Changing an antibody Fv against a Helicobacter YkgJ protein

The target is a YkgJ family cysteine cluster protein from Helicobacter: MQDKVDSKKHTQESIIKKDGFDFAFNTGKCSECGGKCCYGESGYIFASIAEIERISAFLNIPFEDFCLRYIKKVGTRFSLIEKKCDDVEKGISCVFFDEKSLKCSIYEVRPKQCQTFPFWSMYKEDKNELVSRCIGVII

Its site spans a strand, helices and loops, mixing charged and hydrophobic side chains. The binder is an antibody Fv with heavy (HC) and light (LC) variable domains, starting as: VH: QITLKESGPTLVKPTQTLTLTCTFSGFSLSDRYGRFSWIRQPPGKALEWLALIYSTDSKYNNPSLKSRLTVTKDTSKNQVVLTMTNMDPVDTATYYCARVFLFDSFAYWGQGTLVTVSS VL: DIQMTQSPSSLSTSVGDRVTITCRASQGMDFEFAWYQQKPGKAPKLLIYEENFYLSGVASRFSGSGSGTDFTFTISSLQPEDVATYFCQQSDSSVWTFGQGTKLEIK

Structure prediction before any mutation:
Amino acid sequence: MQDKVDSKKHTQESIIKKDGFDFAFNTGKCSECGGKCCYGESGYIFASIAEIERISAFLNIPFEDFCLRYIKKVGTRFSLIEKKCDDVEKGISCVFFDEKSLKCSIYEVRPKQCQTFPFWSMYKEDKNELVSRCIGVII
Amino acid sequence: QITLKESGPTLVKPTQTLTLTCTFSGFSLSDRYGRFSWIRQPPGKALEWLALIYSTDSKYNNPSLKSRLTVTKDTSKNQVVLTMTNMDPVDTATYYCARVFLFDSFAYWGQGTLVTVSS
Amino acid sequence: DIQMTQSPSSLSTSVGDRVTITCRASQGMDFEFAWYQQKPGKAPKLLIYEENFYLSGVASRFSGSGSGTDFTFTISSLQPEDVATYFCQQSDSSVWTFGQGTKLEIK
């Protein structure tokens, strides 16, 4: 006796899906998560010039100053810099991971790479590690 | 559950200043980050993005209207306010507030309020 | 600014038919594109963003494709409740713009 109207009775429209993936993601869980996608092993967080402009505007830092402080060049691409976490067990984090709040300090303007998580091609076939890291994943 | 509701005058005379208020429920502007936008739609025409305000109070206005627009937040009332000066009949439109979602899309909209500009 | 030119401006077709709507950008885009449905007197509803991300509750018959300047929205089998106006949106530039809309009707 359920109809399509029942799917719109959810309290928040924060559950998203993507074609080709066999899981869904609740974006509302990021406020409870502890920021696990922002730390661990060293890596790159690539950002386009337009994304960097949005971040610098969000932080109210002039574009050139922002790039000097927070951006490194990796070949032809640009990445946010990283930092060592105070908690040794967390390892390396994005420079914008705030260890006090356990949240991304630029969450609302985070780069596309961070916005597409957890819908990365590496998780299409094997999502065991993903499920253990990300409480927002819905199997 | 997040909801947005626009309020303000429905009739404005040419040259007057329009003030519209977007009231939020289901979250607090004082406790959360978020980006909010004003968007308008003239009758039978395309949507036009007007302005954006960040949780940090940084603002971007559509350059075509930049000098006419002011967007502010009132966290004590849980509101975002649009002020638009020197109204003209071509500004007749339904005005929406919206919360910006992933990839700068808009998943959360108010119901809209029709503002008619005529003498 | 990136202008979005949407076609057709209106379309009348039958229940069960495949519907295709296109948006063309005035310059090439990397990412940040969305499709909306709007019914009379209502706010737009986000259907699909980026390639094929969608909110839970959006029907599987809706899909998007495209790259560069040409973007296509498809309804695989038109249903009566799909009567609406459909818009595209780009957010690749600092000024976000929308297509002028396609009014979809049933014969």

Numbering is sequential along each chain. Initially, HC loops meet target F58, E108 and the helix around Q115, while an LC loop follows target I15 to D19. All structures and effects on binding here are computed, so they are plausible guesses rather than measurements. Each step alters the parent sequence, the best design so far.

Step 1. Should T to N at HC position 56 be considered a gain-of-binding change?

Prediction: Yes, it gains binding and joins the parent sequence. Both residues rest against target F58 and hydrogen-bond to its backbone, so the contacts do not explain the gain.

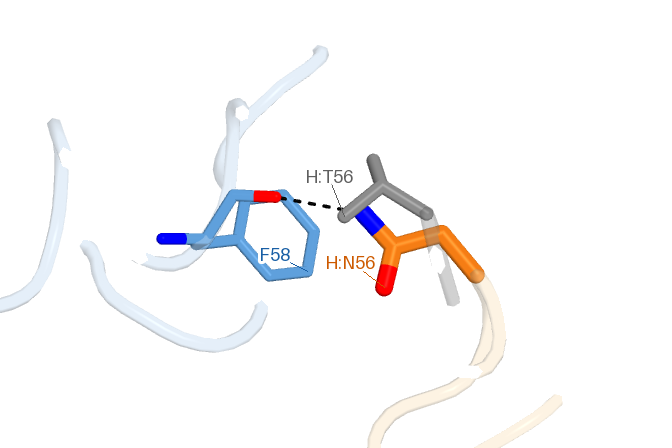
HC T to N at position 56 beside target F58, with the old side chain gray, the new one orange and the target blue. Only one of the repeated predictions is pictured each time, with dashes for its possible hydrogen bonds; some don't hold up in repeat predictions, and the text doesn't count them.

Step 2. What happens to binding with L to K at HC position 102 and S to R at LC position 93?

Prediction: Binding decreases sharply, and the pair is dropped. HC L102 lies against target Q115 and LC S93 grazes target R54, but the variant cannot be placed reliably. Added positive charge near target R110 and R54 may be unwelcome, though neither change is tested alone.

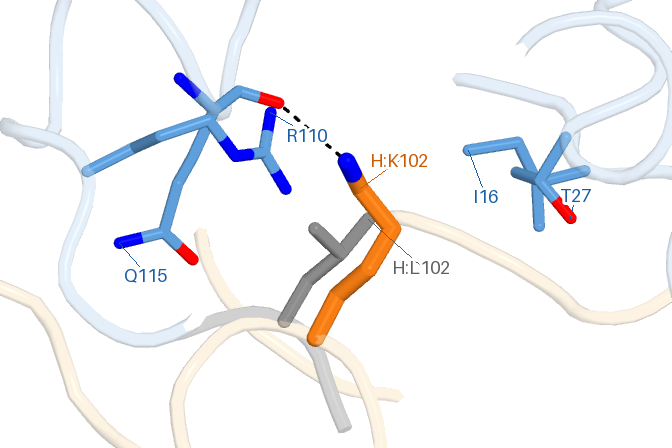
HC L to K at position 102, with target I16, T27, R110 and Q115.

Step 3. Does F to T at HC position 101 impair binding?

Prediction: Yes, severely, so the parent sequence stands. HC F101 packs against target I16, whereas threonine yields no dependable complex. A small polar side chain probably cannot replace the ring's hydrophobic contact.

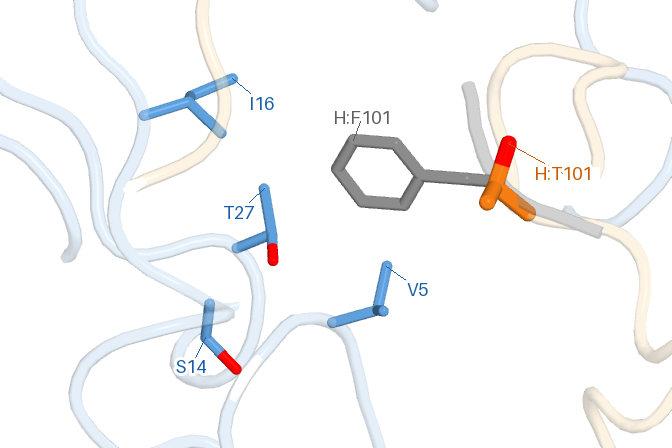
HC F to T at position 101, with target V5, S14, I16 and T27.

Step 4. Are E to L at LC position 50 and F to P at LC position 53 bad news for binding?

Prediction: Yes, very bad news, and both are discarded. LC E50 forms a salt bridge with target K112, and LC F53 nestles against target K18, T116 and F119. The variant's placement is uncertain. Lost charge pairing, the missing ring or a loop distorted by proline could each be responsible.

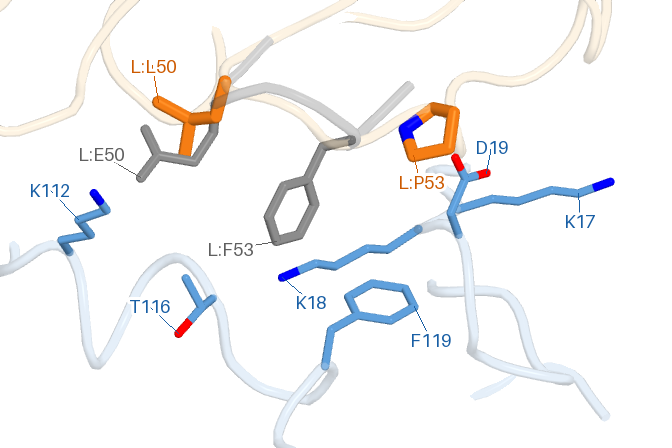
LC E to L at position 50 and F to P at position 53, overlaid on the parent's pose, with target K18, K112, T116 and F119.

Step 5. Do Y to K at HC position 33 and F to T at HC position 103 make a gain-of-binding variant?

Prediction: No, it loses a great deal of binding and is set aside. HC Y33 only brushes target E108, while HC F103 contacts target K112, Q115 and T116. No trustworthy arrangement emerges afterward. Losing the phenylalanine's broad contact seems the likelier cause, but the effects are not separated.

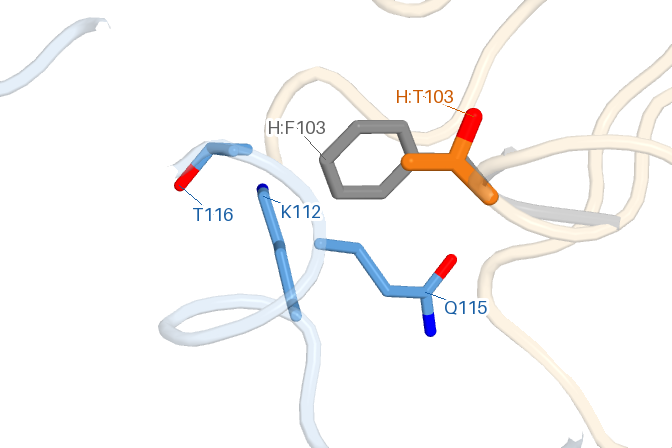
HC F to T at position 103, with target K112, Q115 and T116.

Step 6. Suppose we introduce R to T at HC position 35 and L to E at HC position 102. What happens to binding?

Prediction: Binding stays roughly put, as does the parent sequence. HC R35 leans on target E108 and bonds to its backbone; threonine hydrogen-bonds to that glutamate through its own backbone and hydroxyl. HC position 102 trades packing against target Q115 for a salt bridge with target R110. Elsewhere, LC S93 gains a hydrogen bond to target R54, and HC Y108 loses one to target E13.

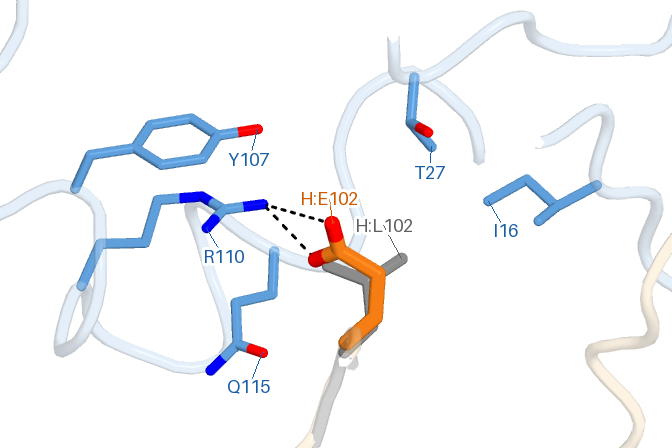
HC L to E at position 102, with target Y107, R110 and Q115.

Step 7. Do Y to W at HC position 33 and F to Q at HC position 103 impair binding?

Prediction: Yes, binding is impaired, and neither is kept. HC W33 exchanges a faint touch on target E108 for packing against target K103 and Y107. HC Q103 adds a hydrogen bond to target Q115 but gives up target K112 and T116. That lost packing may outweigh the additions.

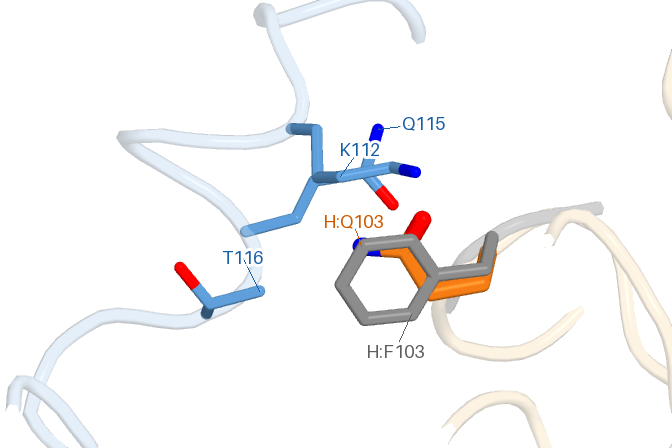
HC F to Q at position 103, with target K112, Q115 and T116.

Step 8. Is R to T at HC position 35, on its own, bad news for binding?

Prediction: No, it is good news, and it enters the parent sequence. Threonine again replaces arginine's contacts with two hydrogen bonds to target E108, whose carboxylate plausibly suits a short hydroxyl donor. The LC E51 backbone also gains a bond to target K18. By inference, HC E102 cancels this benefit in step 6 despite its salt bridge.

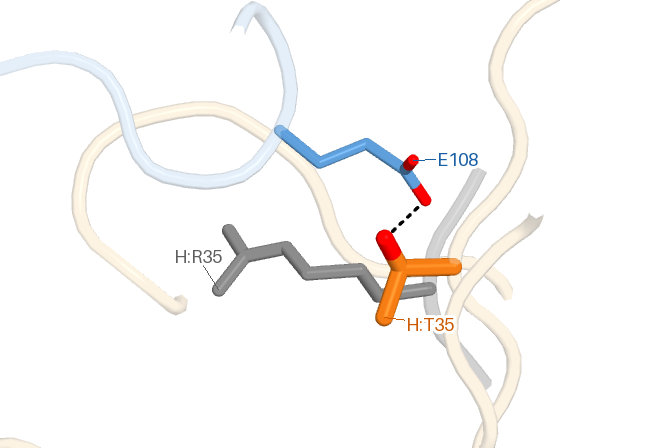
HC R to T at position 35, with target E108.

Step 9. Should Y to V at HC position 33 with F to L at HC position 103 count as a gain of binding?

Prediction: No, the effect is about neutral, and the parent sequence stays. Valine loses tyrosine's contact with target Y107. Leucine retains target K112 and Q115 but not T116, suggesting that another sizable hydrophobe can serve here. Meanwhile, HC S58 gains packing against target F58, and HC L102 leaves target Q115.

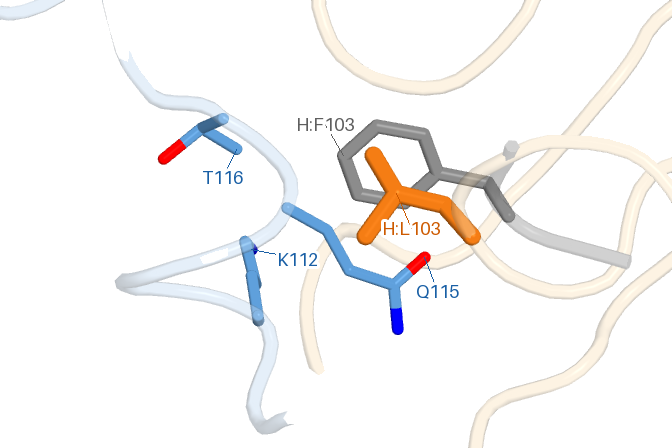
HC F to L at position 103, with target K112, Q115 and T116.

Step 10. What happens to binding after N to I at HC position 56 and D to H at LC position 30?

Prediction: Binding holds about steady, and neither is adopted. Isoleucine still rests on target F58, but its side chain cannot hydrogen-bond. Histidine loses aspartate's marginal contact with target K112. These losses appear cheap or compensated.

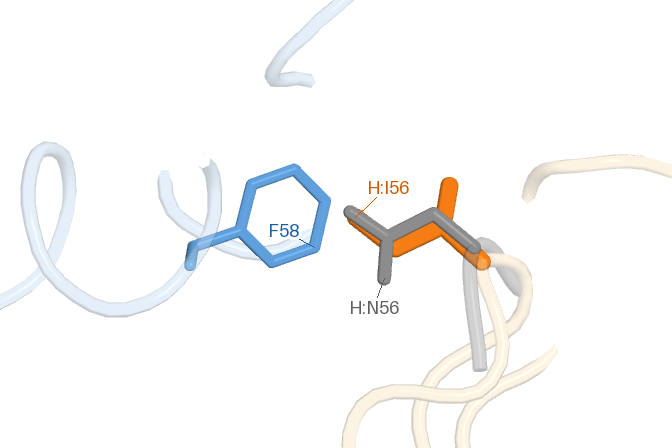
HC N to I at position 56, with target F58.

Step 11. Do R to W at HC position 32 and S to N at HC position 58 impair binding?

Prediction: No, they improve binding, and both are carried forward. Arginine has no stable partner, whereas tryptophan's broad ring reaches target S31. Asparagine keeps serine's bond to the target F58 backbone and adds bonds to the target A57 backbone and target N60, as an amide can both donate and accept. Either change could contribute.

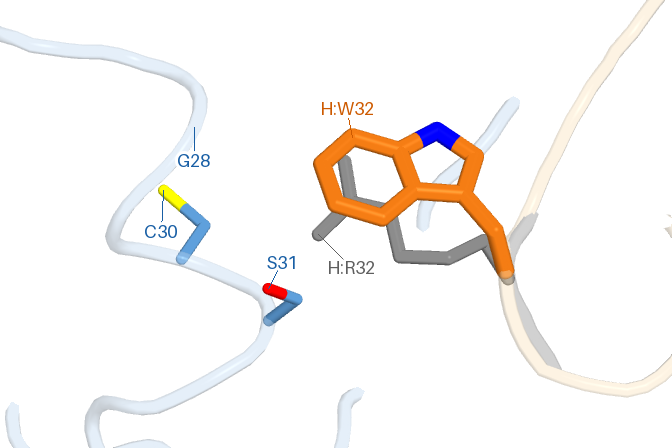
HC R to W at position 32, with target G28, C30 and S31.

Step 12. Is W to S at HC position 32 bad news for binding?

Prediction: Yes, it is bad news, so tryptophan stays. Serine loses the contact with target S31, and HC N58 releases target N60. LC contacts also adjust: LC E50 pairs with target K112, while LC E32 approaches the like-charged target E51. The ring's bulk apparently helps secure this edge of the interface.

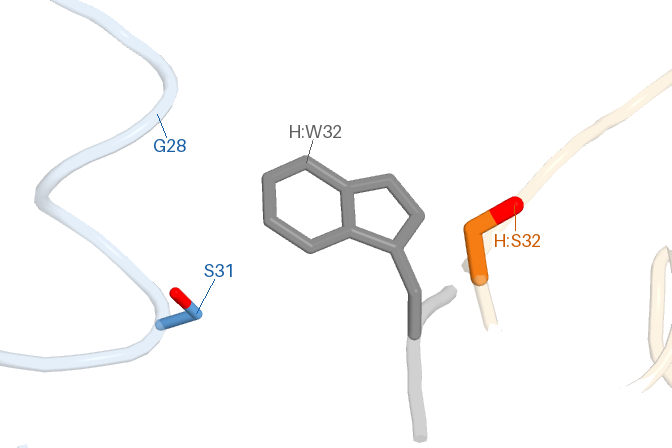
HC W to S at position 32, with target G28 and S31.

Step 13. Is W to S at HC position 32 plus F to L at HC position 103 a gain-of-binding variant?

Prediction: No, binding is about unchanged, and the parent sequence remains. Serine again loses target S31, while leucine preserves phenylalanine's contacts with target K112, Q115 and T116. The binder shifts, bringing LC F31 and LC E50 onto target K112 and separating HC N58 from target A57 and N60. Leucine seems to offset serine's cost, perhaps through this repositioning.

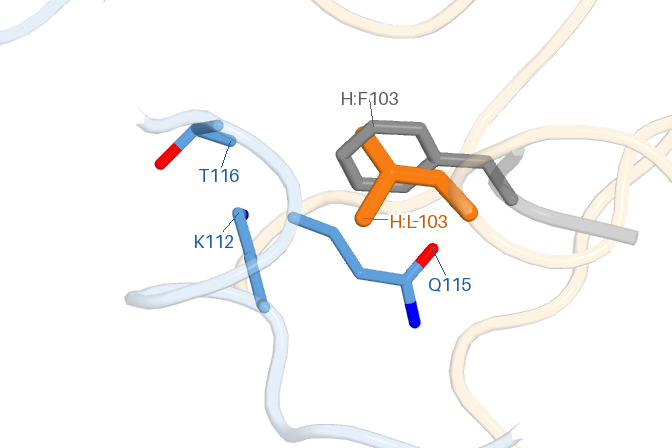
HC F to L at position 103, with target K112, Q115 and T116.

Step 14. What happens to binding with S to H at LC position 91 and S to N at LC position 94?

Prediction: Binding increases, and both changes are kept. Neither serine has a lasting target contact in the parent sequence, and their longer replacements only skim target R54. LC E50 regains its salt bridge with target K112, so the benefit may be indirect; it cannot be assigned to either change.

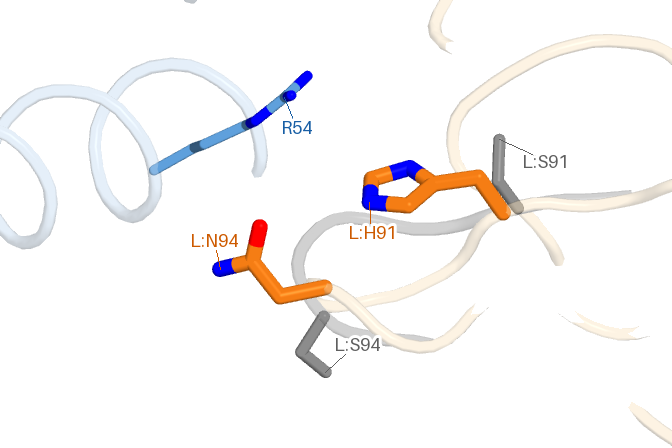
LC S to H at position 91 and S to N at position 94, with target R54.

The best design carries HC W32, T35, N56 and N58 with LC H91 and N94, and is predicted to bind far better than the start: VH: QITLKESGPTLVKPTQTLTLTCTFSGFSLSDWYGTFSWIRQPPGKALEWLALIYSNDNKYNNPSLKSRLTVTKDTSKNQVVLTMTNMDPVDTATYYCARVFLFDSFAYWGQGTLVTVSS VL: DIQMTQSPSSLSTSVGDRVTITCRASQGMDFEFAWYQQKPGKAPKLLIYEENFYLSGVASRFSGSGSGTDFTFTISSLQPEDVATYFCQQHDSNVWTFGQGTKLEIK

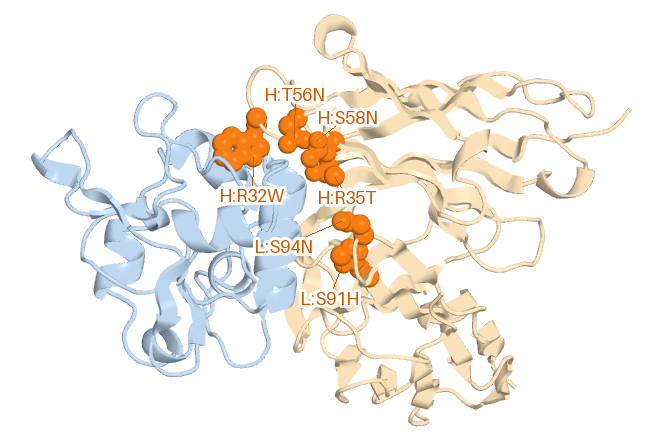
The final complex, with the target pale blue, the binder pale orange and side chains that differ from the start as orange spheres.

The predictions favor a hydrophobic center: phenylalanine at HC 101 against target I16, leucine at HC 102 against target Q115, and phenylalanine or leucine at HC 103 along target K112 and Q115. Around it, they favor tryptophan at HC 32 beside target S31, threonine at HC 35 for target E108, and amides at HC 56 and 58 for the backbone around target F58. They also favor retaining acidic LC E50 opposite target K112 and aromatic LC F53 against target K18 and F119.

They argue against small polar residues at HC 32 and 101. On the weaker evidence of paired changes, they also discourage charge at HC 102, polar side chains at HC 103 and proline at LC 53.